# Fitting a nanobody to the strand and loop of a FLYWCH-type domain

A surface rich in polar groups poses a chemical problem: each group is already well served by water, and a binder that covers it must offer a comparable partner in return. The site considered here, on a FLYWCH-type domain-containing protein from Pterygota, combined strand and loop segments and mixed polar, charged and hydrophobic side chains. The binder was a nanobody of 113 residues. All structures and binding outcomes described here came from calculation rather than measurement.

Target sequence: MENITSQRNREKFYENGFLYIFDKLSADEKTEFWRCEQKRHCKARVHIVNHEVVKSINMHNHEPSAAKVAADKIVTKIKKRAVETQESTCQVINECTQNTDIACQGALPNQQALKKLIRRKRNEINQAPSNPTTLADLEIREC

Starting nanobody: QVQLQESGGGLVQAGGSLRLSCAASGNISRTDPMGWYRQAPGKEREFVAAINYDGDTNYADSVKGRFTISRDNAKNTVYLQMNSLKPEDTAVYYCASGPGKYWGQGTQVTVSS

Computed backbone of the complex, before any changes:
């Protein structure tokens, strides 16, 4: 049975144009500790109980970015679709990015990084090296 | 609801000083951080300074040594002492509180040469 920490490590929390990643649970496990995803530069943290922020620590030292939040949601969608379908890497990227504006596109990883991310995510599930074995795999690489 | 009210902006000559205040009203968490951002015309809003409830502070590199942030927790008020002002400090200064949820209307600071 999957515990709460494993679920939270796969999730992001978005609020007011900022992005948080899970850090840990409190000692009594009733409070979730989340920190700004820019952890090297930003010390902002929030404490969450029942999906609500109950305390914040430090201000973000950077501006909020709706474009970065939108781009991260797209990357999350790409990771999910990569494991739910047998689409080519190009098809996954195209389907998940088709309605993005220019600001969001500028905040996304480049296409090669997205392809690598898809391949890495698929390998985690199969627990085996991913090698091209079909013409479809080769066509993806020419995209 | 929470309201943030800045005051103390104005026109000042380069090398001069100003003190900004931001008073928070309404039902805010007493432990939330408070801070200042600024936005010059045509530029993105940038971080200036912030202070936690316990007094721990953080500053943008461009203002370190010239600006000092302080807070009066009993009044839910934060202050920004701005010394040795430069023309590039000209901007609208915004007070913010919480995880970026509450923002003031801004106060204009203009530094002339």
């Amino acid at each position: 049975m999957e515990n709460i920490t494993s679920q939270r490590n796969r999730e992001k929390f978005y609020e007011n144009g900022f992005l948080y990643i899970f850090d840990k649970l409190s000692a009594d496990e009733k409070t979730e500790f989340w920190r700004c995803e820019q952890k090297r530069h930003c010390k902002a943290r929030v404490h969450i109980v029942n999906h609500e922020v109950v305390k914040s620590i430090n201000m973000h030292n950077h501006e909020p970015s709706a474009a970065k939040v939108a781009a991260d949601k797209i990357v999350t969608k790409i990771k999910k679709r990569a494991v739910e379908t047998q689409e080519s890497t190009c098809q996954v990227i195209n389907e998940c990015t088709q309605n993005t504006d220019i600001a969001c596109q500028g905040a996304l990883p480049n296409q090669q990084a997205l392809k690598k991310l898809i391949r890495r995510k698929r390998n985690e599930i199969n627990q085996a090296p991913s090698n091209p074995t079909t013409l479809a795999d080769l066509e993806i690489r020419e995209c | 609801q929470v309201q943030l009210q800045e005051s103390g902006g104005g026109l000042v000559q380069a090398g001069g000083s100003l003190r900004l205040s931001c008073a928070a009203s309404g039902n805010i968490s007493r432990t939330d951080p408070m801070g200042w951002y600024r936005q010059a015309p045509g530029k993105e809003r940038e971080f200036v300074a912030a202070i936690n409830y316990d007094g721990d502070t953080n500053y943008a590199d461009s203002v370190k040594g010239r600006f000092t942030i302080s807070r009066d927790n009993a009044k839910n008020t934060v202050y920004l002492q701005m010394n040795s002002l430069k023309p590039e400090d000209t901007a609208v200064y915004y007070c913010a509180s919480g995880p970026g949820k509450y923002w003031g209307q801004g106060t204009q600071v203009t530094v002339s040469s």

Residues are numbered sequentially along each chain, without an antibody numbering scheme. In the starting model, CDR1 residue D32 formed a hydrogen bond with target S56, and P33 lay against target S56, N58 and M59. In CDR2, A50 packed against target M59 and N52 hydrogen-bonded to target N58, while CDR3 residue P99 rested on target S56. Framework residues Y37, E44, R45 and F47 met the target loop from M59 to E63.

A script chose the substitutions, all in the nanobody. Each candidate was built from and compared with the best design so far, called the template.

## 1. Candidate G35P

CDR1 residue G35, which only grazed target M59, was replaced by proline. Predicted affinity decreased, and the starting design remained the template. The complex could not be modelled with confidence, so no new contacts could be assigned. Proline restricts the backbone and lacks an amide hydrogen, either of which may have disturbed the strand beneath the binding surface.

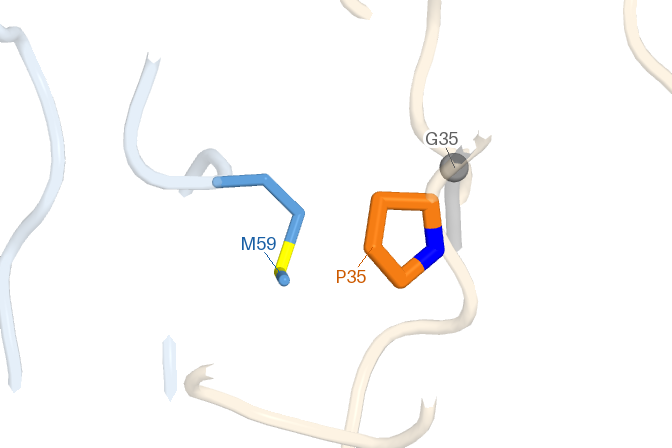
G35P is shown near target M59, with the old side chain in gray, the new one in orange and the target's residues in blue. In every panel, a dashed line is a polar contact in that particular model; the description keeps to bonds found in a majority of the models.

## 2. Candidate G100Q

In CDR3, G100 made only slight contact with target N16 and F18. The glutamine substitution was favored by the calculation and became the template.

Q100 packed against target F18 and H60 and formed a hydrogen bond to the H60 backbone. Glutamine offers a short hydrocarbon stem ending in an amide, so it could plausibly cover ring surfaces while satisfying a polar group. Elsewhere, nanobody R45 gained a salt bridge with target E63, and nanobody E44 no longer lay close to that like charge. These shifts may also have contributed.

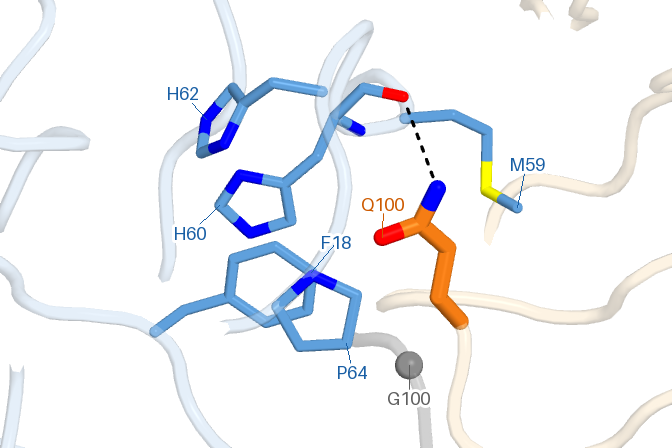
G100Q is shown with target F18, M59, H60, H62 and P64.

## 3. Candidate S29G, D32L, S97T, P99R

In the template's CDR1, S29 had no steady contact and D32 now only brushed target S56. In CDR3, S97 grazed target M59, and P99 lay loosely against target N16, F18, Y20, S56 and H60.

This candidate scored far below the template in the prediction and was discarded. No reliable binding geometry emerged. A long, charged arginine may have been hard to accommodate at 99, but its effect could not be separated from the others.

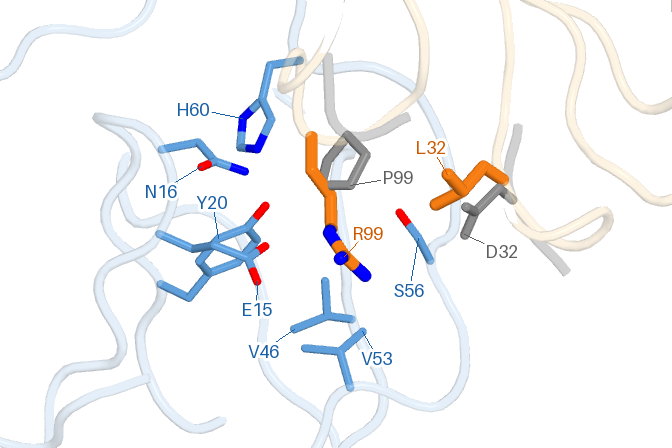
P99R and D32L are shown with target E15, N16, Y20, V46, V53, S56 and H60.

## 4. Candidate P33R, A96D, P99E, K101R

CDR1 residue P33 packed against target S56, N58 and M59. The CDR3 contacts were lighter: A96 with target M59, P99 with its loose ring of neighbors, and K101 with target N16.

Predicted binding was much weaker, so the template stood. The placement of the nanobody became uncertain. Three uncharged residues had become charged, and stripping water from such groups is costly without a countercharge, which offered one possible explanation.

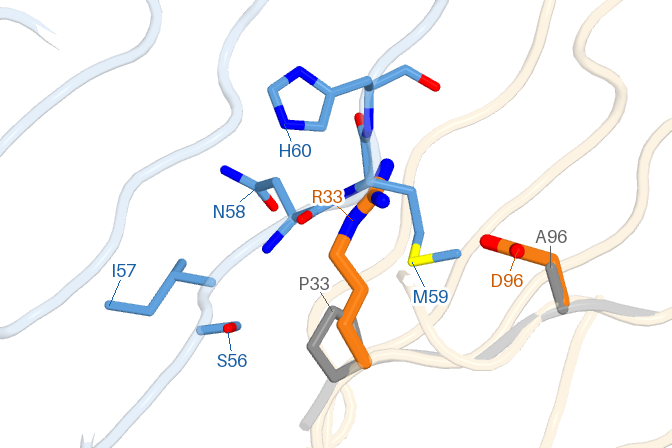
P33R and A96D are shown with target S56, I57, N58, M59 and H60, with the variant laid onto the template's pose.

## 5. Candidate N58D

The nanobody's own N58, in CDR2, had no persistent contact with the target. With aspartate there, predicted affinity was essentially unchanged, and the substitution was not kept.

D58 nevertheless packed against target K43 and formed a salt bridge with it, while nanobody Q100 gained contact with target M59. An exposed ion pair often earns little more than the hydration it displaces, which may explain the even result.

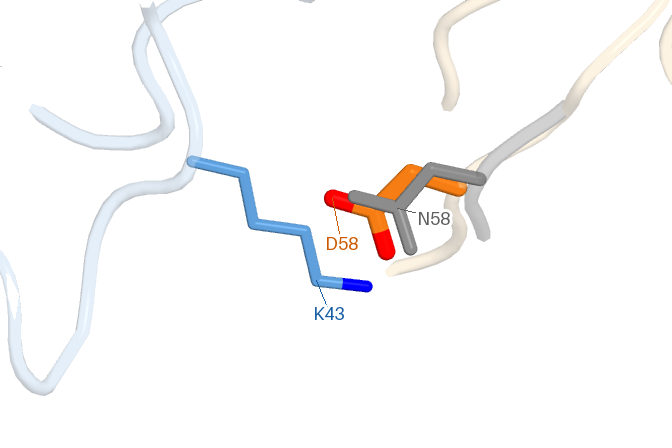
Nanobody substitution N58D is shown with target K43.

## 6. Candidate P33I, G35S, N52P, A96Q

Here P33 lay on target S56, N58 and M59, and CDR2 residue N52 hydrogen-bonded to both the side chain and backbone of target N58. G35 and A96 each just reached target M59.

The combination came out far behind in the prediction and was dropped. It yielded no trustworthy model of the complex. Proline could not have reproduced the hydrogen bonds of N52, and larger residues at 35 and 96 may have crowded target M59, but no single cause was established.

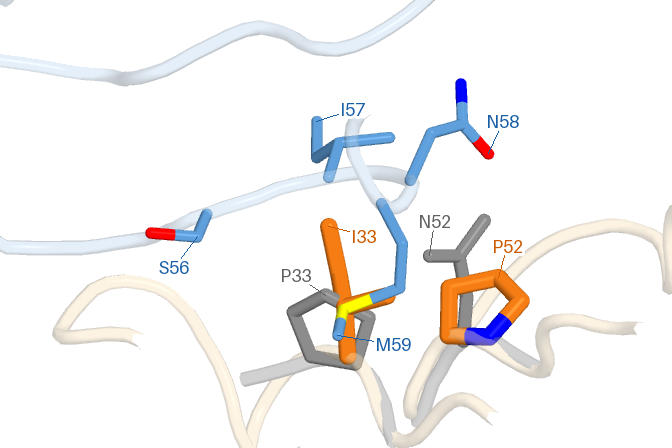
P33I and N52P are shown with target S56, I57, N58 and M59, with the variant superimposed on the template's pose.

## 7. Candidate D32Q, G35S, G98S, P99G

All four original residues touched the target lightly: D32 at S56, G35 at M59, CDR3 residue G98 at both, and P99 at N16, F18, Y20, S56 and H60.

The calculation strongly disfavored this candidate, and it was set aside. No dependable arrangement was found. Removing two glycines while adding another at a proline site could have altered the backbone's preferred shape, although the contacts did not settle the matter.

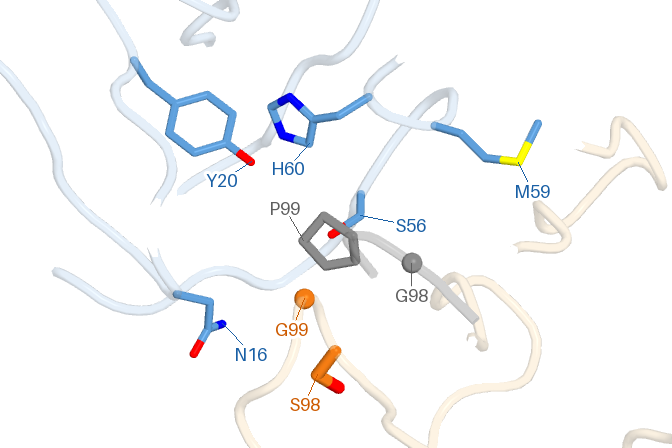
P99G and G98S are shown with target N16, Y20, S56, M59 and H60.

## 8. Candidate R30S, D32N, Q100R, K101Y

CDR1 residue R30 had no steady partner, while D32 and K101 skimmed target S56 and N16, respectively. Q100 packed against target F18 and H60 and hydrogen-bonded to the H60 backbone.

Predicted affinity decreased sharply, leaving the template in place. The binding mode was unresolved. Loss of the Q100 interactions was a reasonable suspect, but the starting design had docked with glycine there, so the incoming residues probably mattered too.

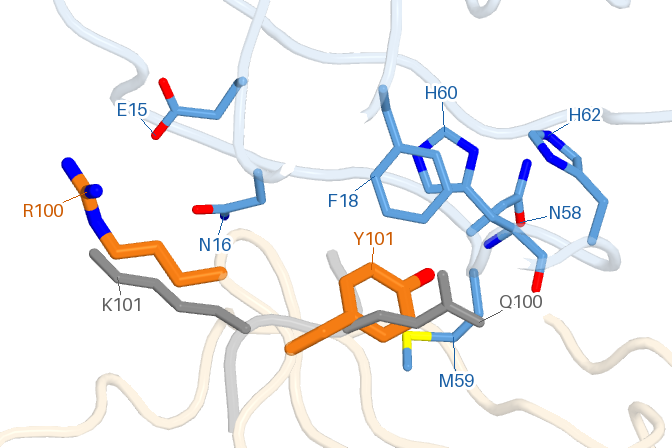
Q100R and K101Y are shown with target E15, N16, F18, N58, M59, H60 and H62, with the variant laid onto the template's pose.

## 9. Candidate M34L, G98R

CDR1 residue M34 made marginal contact with target M59, as G98 did with target S56 and M59. The pair scored far below the template in the prediction and was not retained.

Neither new side chain could be placed reliably against the target. G98R was the more drastic chemical change and may have needed more room than was available, but it was not tested alone.

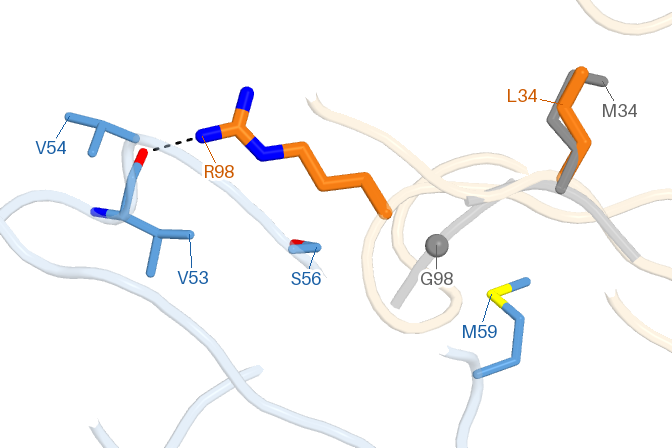
G98R and M34L are shown with target V53, V54, S56 and M59.

## 10. Candidate N52H

Histidine replaced N52, whose hydrogen bonds engaged the side chain and backbone of target N58. Predicted binding was far weaker, and asparagine was retained.

The calculation no longer gave a convincing complex. Histidine can both donate and accept hydrogen bonds, but its ring is bulkier than an amide and presents its polar atoms differently. Together with the earlier N52P combination, this isolated substitution suggested that the position required a particular size and geometry.

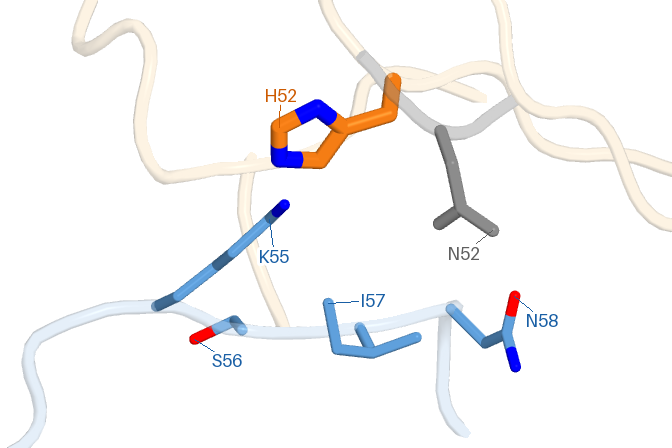
N52H is shown with target K55, S56, I57 and N58.

## 11. Candidate T31S, P99Q

CDR1 residue T31 brushed the target strand at V54, K55 and S56, while P99 sat loosely among target N16, F18, Y20, S56 and H60. This candidate came out ahead in the prediction and became the template, carrying G100Q with it.

S31 hydrogen-bonded to the backbone of target V54, packed against K55 and made a backbone-to-backbone hydrogen bond with S56. Q99 hydrogen-bonded to target S56 and the backbones of N58 and H60, and packed against M59 and H60. Losing threonine's methyl group may have allowed a closer approach to the strand, while the neutral amide at 99 could satisfy polar groups that proline could not. The gain belonged to the pair.

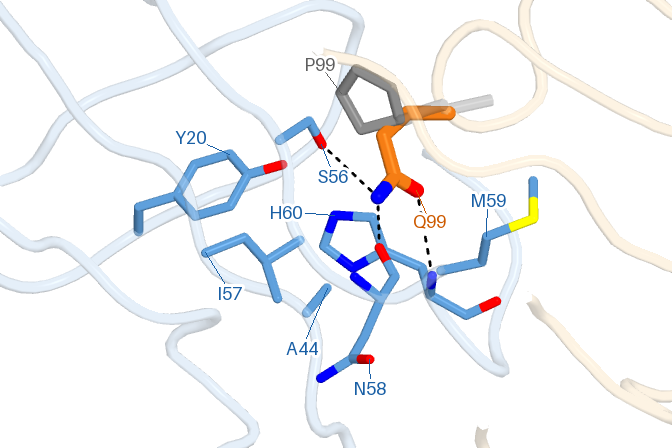
P99Q is shown with target Y20, A44, S56, I57, N58, M59 and H60.

## 12. Candidate S97G

CDR3 residue S97, in slight contact with target M59, was shortened to glycine. The candidate scored about level with the template in the prediction and was not adopted.

G97 still grazed target M59, and Q99 gained packing against target F18. The serine hydroxyl apparently contributed little to the interface.

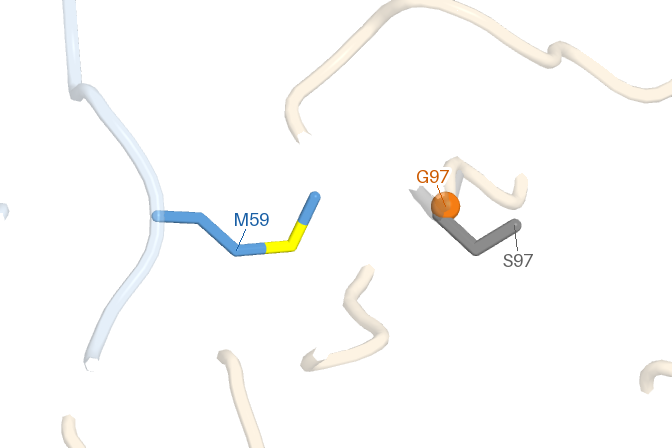
S97G is shown with target M59.

## 13. Candidate Q99L

Q99 hydrogen-bonded to target S56 and the N58 and H60 backbones, and packed against M59 and H60. With leucine in its place, predicted affinity decreased, so glutamine stayed.

L99 packed against target S56 and H60 but made no hydrogen bonds, and nanobody S31 lost its backbone pairing with target S56. Because leucine is similar in size to glutamine, the comparison suggested that the amide mattered beyond merely filling space.

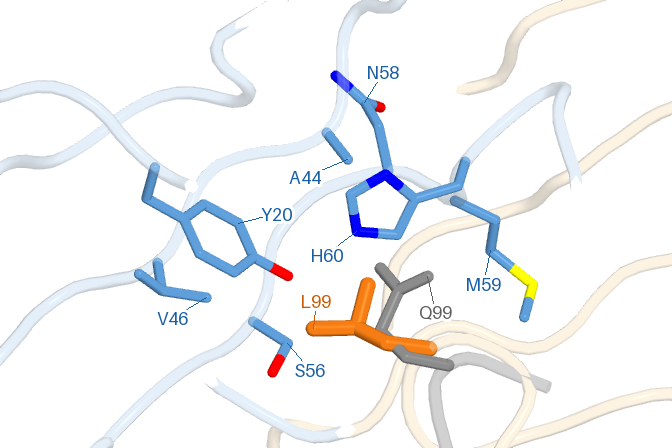
Q99L is shown with target Y20, A44, V46, S56, N58, M59 and H60.

## 14. Candidate S31D, G35K, Q99L, K101N

S31 was hydrogen-bonded to the target strand at V54 and S56, and Q99 to target S56, N58 and H60. G35 and K101 lightly touched target M59 and N16, respectively.

The set was strongly disfavored by the calculation and was discarded. No credible docking arrangement remained. Q99L alone had cost less, so the other substitutions probably added to the penalty, perhaps by placing charges against the target strand and M59.

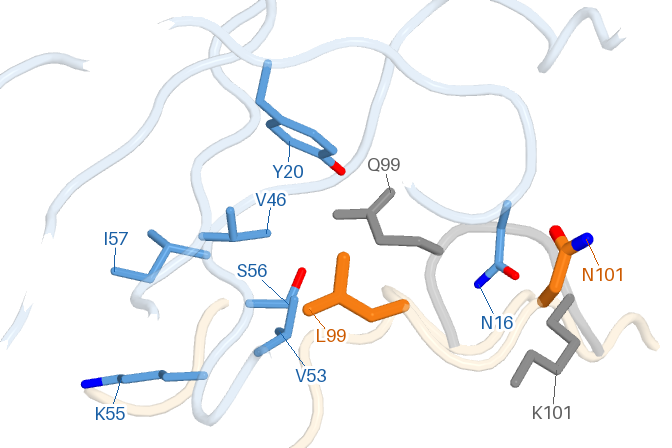
Q99L and K101N are shown with target N16, Y20, V46, V53, K55, S56 and I57, with the variant superimposed on the template's pose.

## 15. Candidate P33I, A50G, D56E, N58D

P33 packed against target S56, N58 and M59, and A50 against target M59. Elsewhere in CDR2, nanobody D56 had no steady contact, and nanobody N58 just reached target K43 and N58.

Predicted affinity increased, and all four substitutions were carried forward. I33 kept proline's contacts and added target I57, whereas G50 only grazed target M59. E56 formed a salt bridge with target K55, and D58 formed one with target K43 while packing against target N58. S31 shifted its hydrogen bond from the backbone of target V54 to that of V53, packing against both valines instead of K55. N52 lost its bond to the target N58 backbone.

Broader packing and complementary charges probably outweighed the losses, though no substitution could be credited alone. N58D had earlier made little difference, and P33I had appeared in the much poorer candidate 6, which showed how a combined result can hide a tolerable substitution.

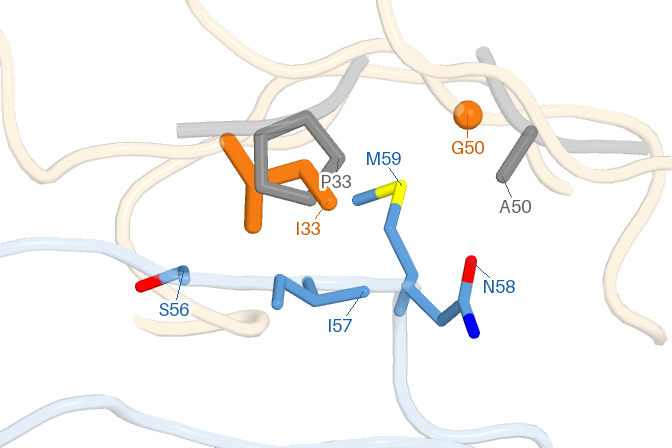
P33I and A50G are shown with target S56, I57, N58 and M59.

## The resulting design

Candidate 15 was the best overall, with a confidently modelled interface and predicted binding far stronger than at the start. It carried T31S, P33I, A50G, D56E, N58D, P99Q and G100Q.

Final nanobody: QVQLQESGGGLVQAGGSLRLSCAASGNISRSDIMGWYRQAPGKEREFVAGINYDGETDYADSVKGRFTISRDNAKNTVYLQMNSLKPEDTAVYYCASGQQKYWGQGTQVTVSS

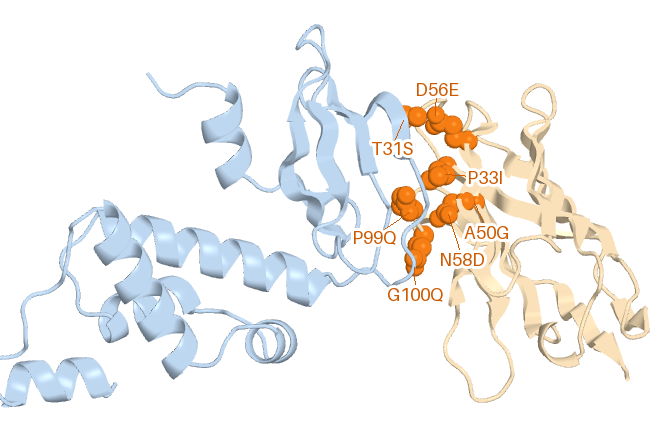
The whole final complex is shown with the target in pale blue, the nanobody in pale orange and the side chains that differ from the start as orange spheres.

## What the predictions favored at this site

The predictions favored compact, neutral polar side chains facing the target's backbone. Along the strand, nanobody S31 bonded to target V53 and S56, and N52 ended up bonded to the S56 backbone. In CDR3, Q99 reached the backbones of target N58 and H60, and Q100 that of H62, while both packed against target F18. Single substitutions gave the clearest support for amides at 52, 99 and 100.

Target M59 was covered by hydrophobic and aromatic side chains: nanobody I33, Y37 and F47. Acidic CDR2 residues complemented the target's lysines, with D54 and E56 meeting K55 and D58 meeting K43, although a salt bridge alone did not ensure a predicted gain.

The calculations argued against proline at 35, histidine at 52 and leucine at 99. Less directly, they discouraged replacing G35 or G98 with anything larger, or introducing charge at 31, 33, 96, 99 or 100, since those changes appeared only in combinations, apart from G35P. The preferred surface kept small residues beside target M59, offered amides and a hydroxyl to the target's backbone, and placed acidic groups near its lysines.